# Designing a nanobody against a MarR family regulator

The target is a MarR family transcriptional regulator from Actinomycetota.

Target sequence: MALDAQLTFADHMARFCARRYSYPPMVGRVLGYLAVCDSPAPTIAELSDALLASRSAIANAIATLESVGQVMRTRTAGERMDRISIDITSARGLGMDNAEYEELGALAREGLDVLRDAPPERRAVLSEIAAFTEFLTNRIPALYAEWQKEREVLIAAGEIPASPSEGPSA

Starting nanobody, numbered sequentially rather than by an antibody scheme: QVQLQESGGGLVQAGGSLRLSCAASGYTFSIRVMGWYRQAPGKEREFVAAIRRDGRTFYADSVKGRFTISRDNAKNTVYLQMNSLKPEDTAVYYCAAAEGMMGFPAYWGQGTQVTVSS

Folding the sequences together gives this model.
Amino acid sequence: MALDAQLTFADHMARFCARRYSYPPMVGRVLGYLAVCDSPAPTIAELSDALLASRSAIANAIATLESVGQVMRTRTAGERMDRISIDITSARGLGMDNAEYEELGALAREGLDVLRDAPPERRAVLSEIAAFTEFLTNRIPALYAEWQKEREVLIAAGEIPASPSEGPSA
Amino acid sequence: QVQLQESGGGLVQAGGSLRLSCAASGYTFSIRVMGWYRQAPGKEREFVAAIRRDGRTFYADSVKGRFTISRDNAKNTVYLQMNSLKPEDTAVYYCAAAEGMMGFPAYWGQGTQVTVSS
Repeated sequence: MALDAQLTFADHMARFCARRYSYPPMVGRVLGYLAVCDSPAPTIAELSDALLASRSAIANAIATLESVGQVMRTRTAGERMDRISIDITSARGLGMDNAEYEELGALAREGLDVLRDAPPERRAVLSEIAAFTEFLTNRIPALYAEWQKEREVLIAAGEIPASPSEGPSA
Repeated sequence: QVQLQESGGGLVQAGGSLRLSCAASGYTFSIRVMGWYRQAPGKEREFVAAIRRDGRTFYADSVKGRFTISRDNAKNTVYLQMNSLKPEDTAVYYCAAAEGMMGFPAYWGQGTQVTVSS
């Protein structure tokens, strides 16, 4: 029952990723299974056994997921194989990197310089973009810090577990 | 809103080399990762190589040491240098680009055929 539900969820994730992003189904299947499997960090061999797929197919799906920042490999001293886990805790993994907005803002300001003598209505689009990107650039670091504070509260309340290295905090 | 144009495919003898190019146009500033996938007849599309905006590269095990991915940020172009080609490398090669939110590729090229004869 629990294993059956885990594989069903992995298949639903596979279909979602294939439909939404045109990924091969194995990419979403590995990601979905990692999210619900019993091991927090299975090996490629364990994933191959669970998903009934070749080790090379699993490794290829993992390379895809690593390249886009969704999973990471770790190797513990004394182990012969890497373990695979979801990478959810970084700003990159949560989509809170503001580099793209900084670049767009700089470009919008370059365009406003081209239009320095233009009437206000001509400048309106670039003025809106520059103001919005500046707002986001200033707010995204604070939003991520706010999430880190909320995360600590949720850990202390037992609504999400602490990572092995964090432990409960006061 | 991003268009990807591959070029550089063709027929080559085993042991030879090819260089694929993928030029990105449109709203490219949001693209975090560009890369290459390939699909042989009757098989699923598989990862080949990717390069992040910060220059970090990733390769499938089957191509490590033979293929090199690089990018030219000024041209919004990524390249795949394929050396020591084998018949097993025969496939349609697709350029892919991933933007920031979920990190998955949002855009795919039309593909370019690479054929490696024995």

All structures and binding outcomes here are computed predictions, not measurements.

## The binding loops and the target's tyrosines

Could mutating serine 30 to histidine, alanine 50 to tyrosine, phenylalanine 104 to isoleucine and proline 105 to leucine weaken the interaction?

Prediction: Yes, it likely weakens it greatly. In the starting design, the binder's Phe104 rests against target Tyr21, Tyr23 and Gln70, and its Pro105 against Tyr23. The variant has no reliable pose, so no single mutation can be blamed.

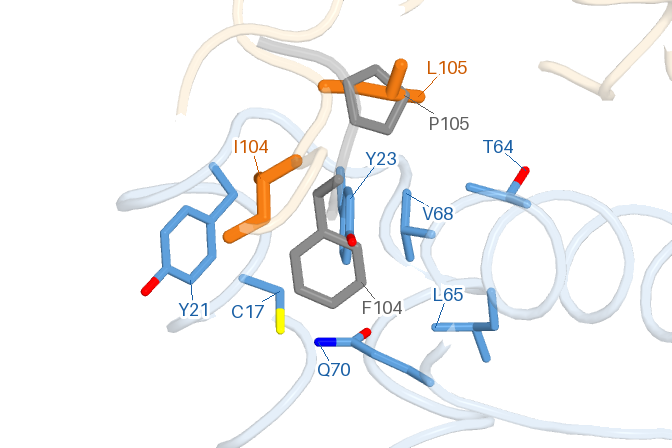
Phenylalanine 104 to isoleucine and proline 105 to leucine near target Tyr21, Tyr23 and Gln70, with old side chains gray, new ones orange and target residues blue. Each close-up shows one of several predicted models, with close polar atoms joined by dashes; only those that persist from model to model count as bonds in the text.

Would phenylalanine 29 to tyrosine, serine 30 to isoleucine and phenylalanine 58 to leucine make binding worse or better?

Prediction: Much worse, with no dependable placement. The binder's Phe29 originally lies against target Leu104, and its Phe58 against Glu66 and Ser67. An added hydroxyl or a lost ring might disturb that packing.

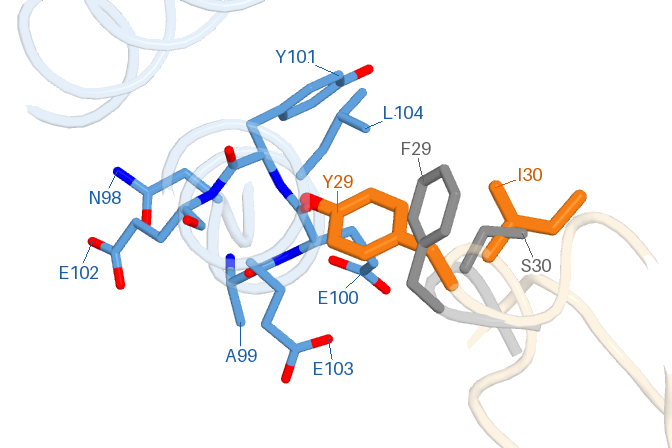
Phenylalanine 29 to tyrosine and serine 30 to isoleucine, overlaid on the earlier pose near target Glu100, Glu103 and Leu104.

What do serine 30 to phenylalanine, arginine 52 to tyrosine, glycine 103 to proline and phenylalanine 104 to tyrosine do to the complex?

Prediction: They weaken it severely, leaving the pose uncertain. The binder's Arg52 hydrogen-bonds to the backbone of target Glu66 and Ser67, an arrangement tyrosine is unlikely to reproduce. Proline may also constrain the binder's CDR3 loop.

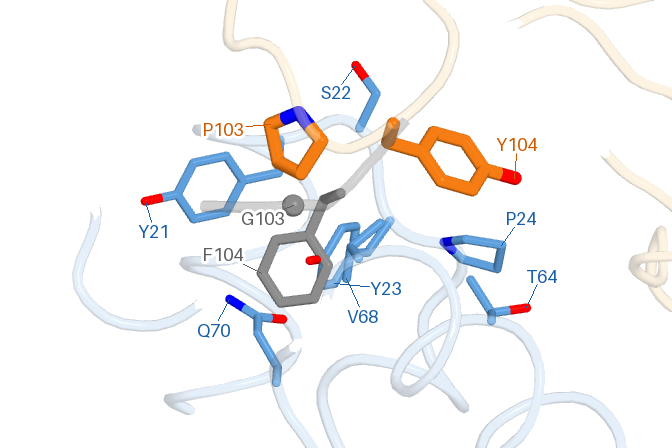
Phenylalanine 104 to tyrosine and glycine 103 to proline near target Tyr21, Tyr23 and Val68.

Say the binder carries serine 30 to alanine, phenylalanine 58 to leucine and phenylalanine 104 to glycine. Gain, loss or no real change?

Prediction: A large loss, and no trustworthy pose. Two packing rings disappear together, and glycine offers no side chain to target Tyr21, Tyr23 and Gln70.

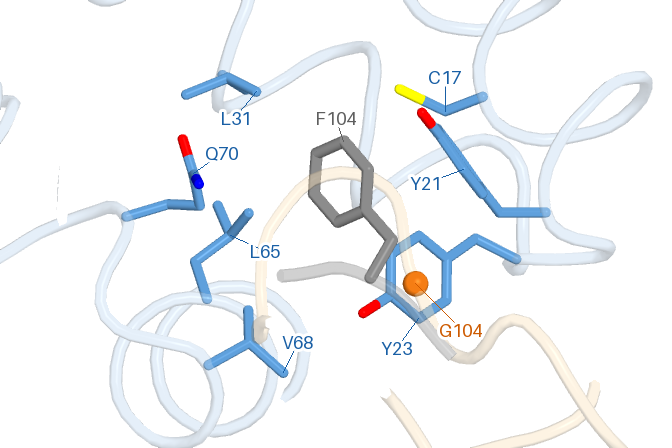
Phenylalanine 104 to glycine, overlaid on the earlier pose near target Tyr21, Tyr23 and Gln70.

## Around the target's Val68

Is the variant with arginine 32 to glycine, phenylalanine 58 to aspartate and glycine 103 to glutamate expected to bind more strongly?

Prediction: No, far more weakly, without a convincing pose. Glycine cannot keep the hydrogen bond from the binder's Arg32 to the backbone of target Val68, and the new aspartate might repel target Glu66.

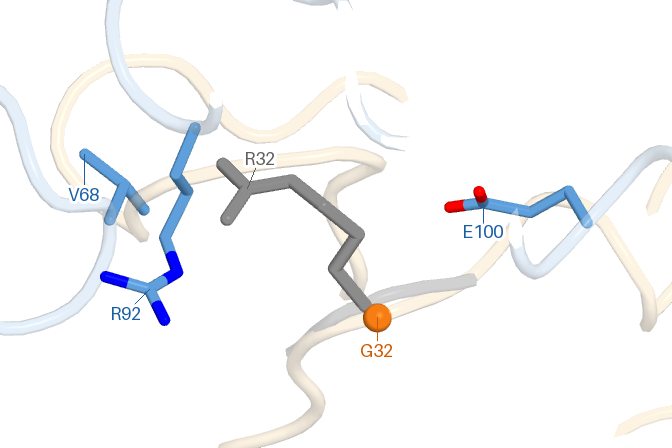
Arginine 32 to glycine, overlaid on the earlier pose near target Val68, Arg92 and Glu100.

Could phenylalanine 29 to isoleucine, arginine 32 to aspartate, arginine 53 to threonine and glycine 103 to valine weaken binding?

Prediction: Yes, probably by a lot. No clear pose emerges. The binder gives up two arginines, including Arg53, which forms a salt bridge with target Glu103, so it may match the nearby acidic surface poorly.

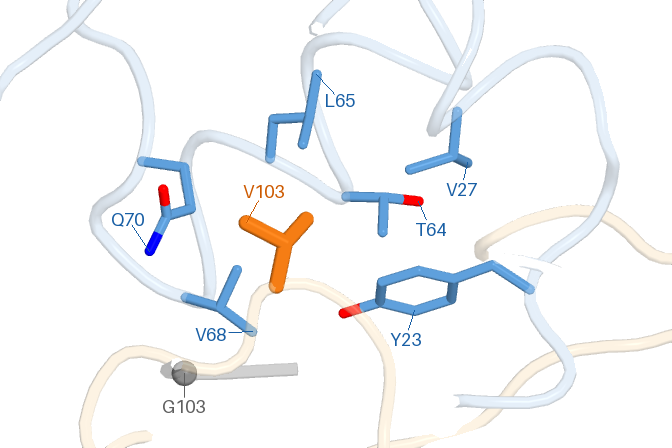
Glycine 103 to valine, overlaid on the earlier pose near target Tyr23, Val68 and Gln70.

Would serine 30 to isoleucine, arginine 32 to tyrosine and phenylalanine 58 to tyrosine make this binder worse or better?

Prediction: Far worse. The binder's Ser30 only grazes target Glu100, and bulkier replacements might crowd this area, but without a reliable pose the cause is unclear. The starting design remains the running best.

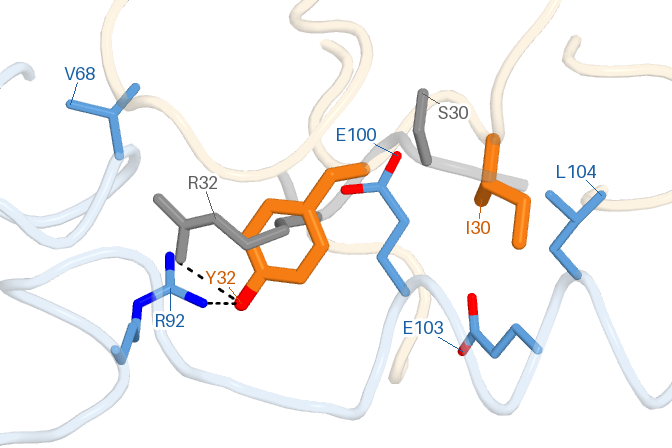
Arginine 32 to tyrosine and serine 30 to isoleucine near target Val68, Arg92 and Glu100.

What do arginine 32 to lysine, alanine 98 to phenylalanine and proline 105 to arginine do to the strength of the complex?

Prediction: They strengthen it, and all three carry forward in the new running best. The pose shifts. The binder's Arg32 sat near the like charge of target Arg92, whereas Lys32 forms salt bridges with target Asp97 and Glu100. Binder Ala98 only brushed target Val68, while Phe98 packs against Tyr23, Thr64 and Val68. Binder Arg105 trades proline's contact with target Tyr23 for a hydrogen bond to the Arg20 backbone, despite their like charges.

The binder also gains backbone hydrogen bonds to target Tyr21 and Tyr23 and loses one to Gln70. Better charge pairing and fuller packing plausibly share the credit.

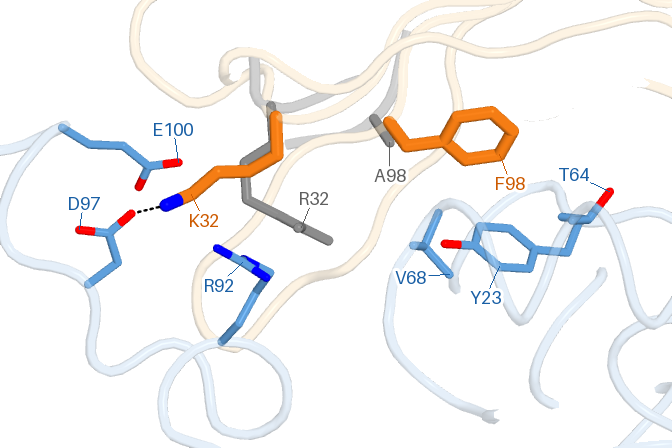
Arginine 32 to lysine and alanine 98 to phenylalanine near target Tyr23, Thr64, Val68, Asp97 and Glu100.

## The contacts at the target's Glu66 and Ser67

Say we add phenylalanine 29 to tryptophan, serine 30 to alanine and phenylalanine 58 to isoleucine. Gain, loss or no real change?

Prediction: A loss against the running best. Binder Trp29 keeps target Leu104 but drops the Leu107 contact that Phe29 made. Binder Ile58 still meets target Glu66 and Ser67, yet binder Arg52 loses its bond to the Glu66 backbone. The original ring at 58 may help position that arginine.

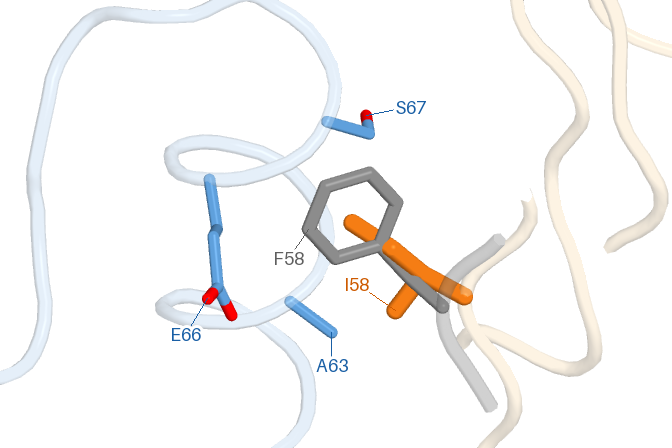
Phenylalanine 58 to isoleucine beside target Ala63, Glu66 and Ser67.

Is the design with arginine 52 to lysine, phenylalanine 58 to proline and glycine 100 to lysine predicted to bind more strongly?

Prediction: No, much more weakly, with no settled pose. Both binder residues that hold target Glu66 and Ser67 change at once. Lysine keeps arginine's charge but offers fewer hydrogen-bond donors, and proline may distort the binder's strand.

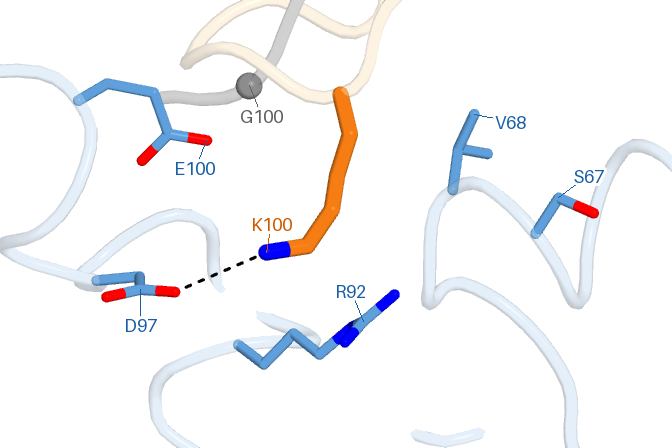
Glycine 100 to lysine near target Val68, Arg92, Asp97 and Glu100.

## CDR3 and its surroundings

Could phenylalanine 104 to leucine, arginine 105 to asparagine and alanine 106 to phenylalanine weaken the interaction?

Prediction: Unlikely; it should stay similar, and the running best stands. Binder Leu104 and Asn105 pack against target Tyr21, replacing hydrogen bonds to Tyr23 and Arg20. Binder Phe106 keeps alanine's backbone bond to target Tyr21 and reaches Thr64 and Val68, while binder Phe98 loses Thr64. The gains and losses seem to cancel.

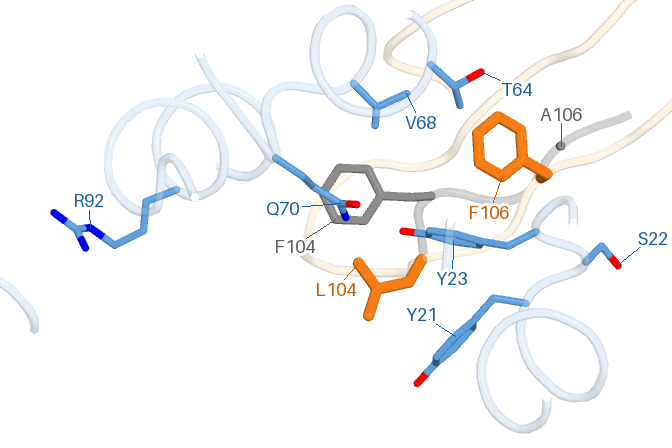
Alanine 106 to phenylalanine and phenylalanine 104 to leucine near target Tyr21, Tyr23, Thr64 and Val68.

Would alanine 50 to proline, aspartate 54 to arginine, phenylalanine 58 to leucine and arginine 105 to serine make binding worse or better?

Prediction: Much worse, and the pose is undetermined. Binder residues 50 and 54 had little or no target contact, though proline could disrupt the nanobody's own strand. Losing binder Arg105's bond to target Arg20 seems insufficient as an explanation, since the preceding design tolerates that.

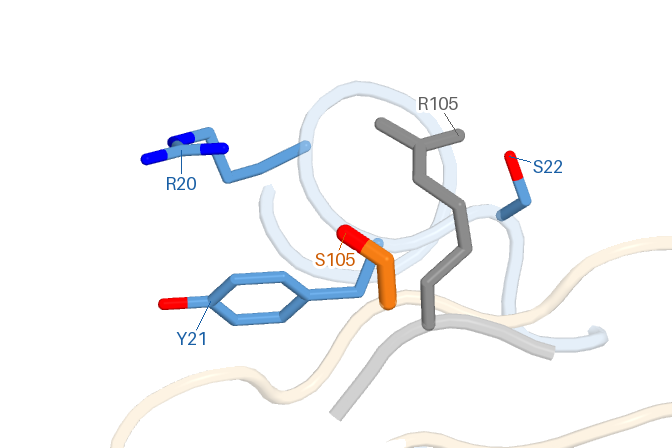
Arginine 105 to serine beside target Arg20, Tyr21 and Ser22.

What do methionine 101 to phenylalanine, glycine 103 to aspartate, phenylalanine 104 to methionine and alanine 106 to leucine do to the complex?

Prediction: They strengthen it, and all four join the running best. Binder Phe101 keeps methionine's contact with target Tyr101 and adds Glu100, while binder Met102 now also reaches Tyr101. Binder Met104 retains the backbone bond to target Tyr23 and adds packing on Tyr21. Binder Leu106 preserves the backbone bond to target Tyr21, and binder Asp103 makes no lasting contact.

Closer packing around the target's tyrosines may outweigh the losses, which include binder Arg53's salt bridge to target Glu103.

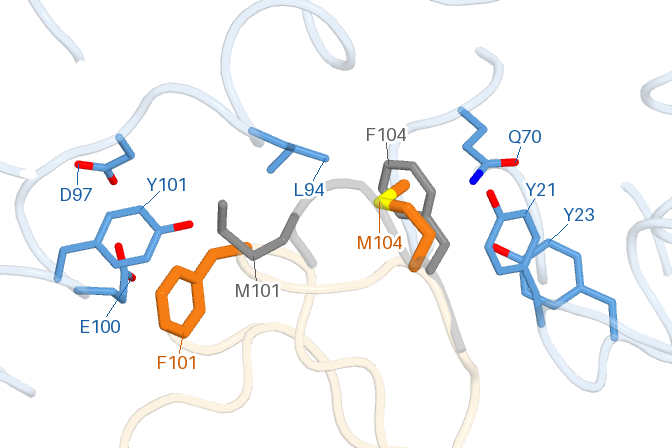
Methionine 101 to phenylalanine and phenylalanine 104 to methionine near target Tyr21, Tyr23, Glu100 and Tyr101.

Say we introduce phenylalanine 29 to asparagine, glycine 100 to phenylalanine, phenylalanine 101 to arginine and leucine 106 to threonine. Gain, loss or no real change?

Prediction: A large loss, with a shifted pose. Binder Asn29 leaves target Glu100 and Leu104 to hydrogen-bond with Glu103. Binder Arg101 loses target Tyr101, and binder Thr106 no longer packs on Tyr23. New contacts, including binder Phe100 against target Val68 and a salt bridge from binder Asp103 to target Arg20, apparently cannot replace the hydrophobic packing.

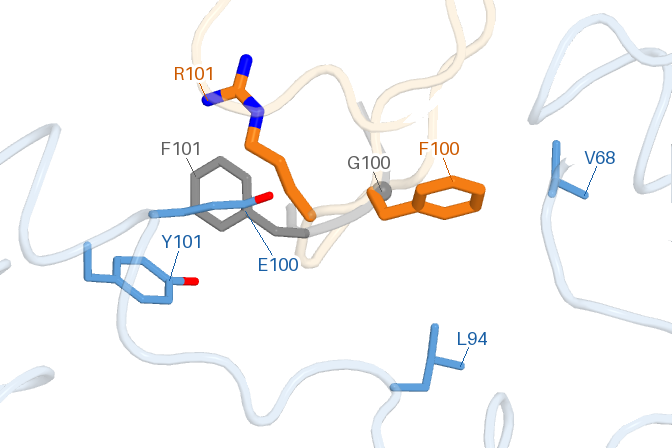
Phenylalanine 101 to arginine and glycine 100 to phenylalanine near target Val68, Leu94, Glu100 and Tyr101.

Is the variant with lysine 32 to arginine, arginine 105 to proline and leucine 106 to alanine expected to bind more strongly?

Prediction: No, far more weakly. All three restore starting residues. Binder Arg32 loses lysine's salt bridge to target Glu100, and binder Pro105 only skims target Arg20 and Tyr21. Binder Ala106 keeps its backbone bond, as it did in an earlier running best, which suggests that positions 32 and 105 matter more.

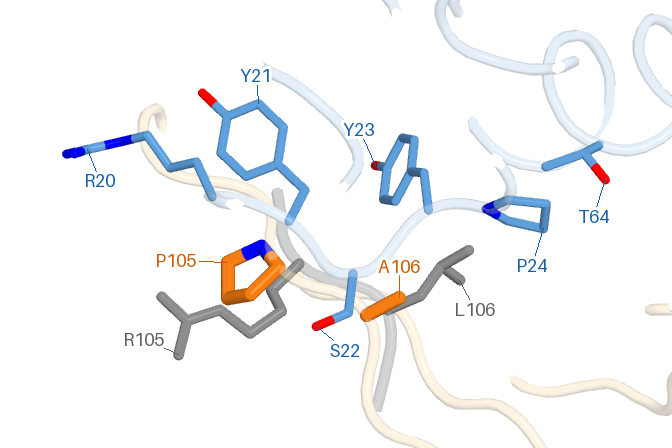
Leucine 106 to alanine and arginine 105 to proline near target Arg20, Tyr21, Ser22 and Tyr23.

## What this target wants from a binder

The best design overall carries Lys32, Phe98, Phe101, Asp103, Met104, Arg105 and Leu106. It is predicted to bind far better than the start, with moderate confidence in its interface.

Final sequence: QVQLQESGGGLVQAGGSLRLSCAASGYTFSIKVMGWYRQAPGKEREFVAAIRRDGRTFYADSVKGRFTISRDNAKNTVYLQMNSLKPEDTAVYYCAAFEGFMDMRLYWGQGTQVTVSS

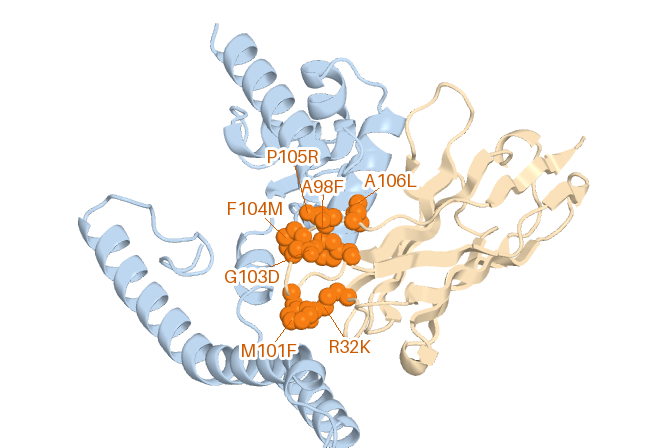
The final complex, with the target pale blue, the binder pale orange and side chains that differ from the start as orange spheres.

The predictions favor a CDR3 that hydrogen-bonds along target Arg20 to Tyr23 and packs hydrophobic side chains against the tyrosines: binder Met104 on Tyr21, Leu106 on Tyr23, and Phe101 and Met102 on Tyr101. Binder Phe98 covers target Val68, and binder Arg105 reaches the Arg20 backbone, though this stretch of CDR3 tolerates some substitution.

Elsewhere, they favor binder Lys32 paired with target Glu100, Phe29 against target Leu104, and Arg52 with Phe58 at target Glu66 and Ser67. The binder's framework also contributes through Tyr37, Glu44, Phe47 and Trp108, which were never varied.

The predictions disfavor swapping the hydrophobic contacts at binder positions 29, 101 and 106 for polar ones, and every design that replaces binder Arg52 or Phe58 fares worse. Because mutations always came in groups, these preferences remain inferences about individual positions.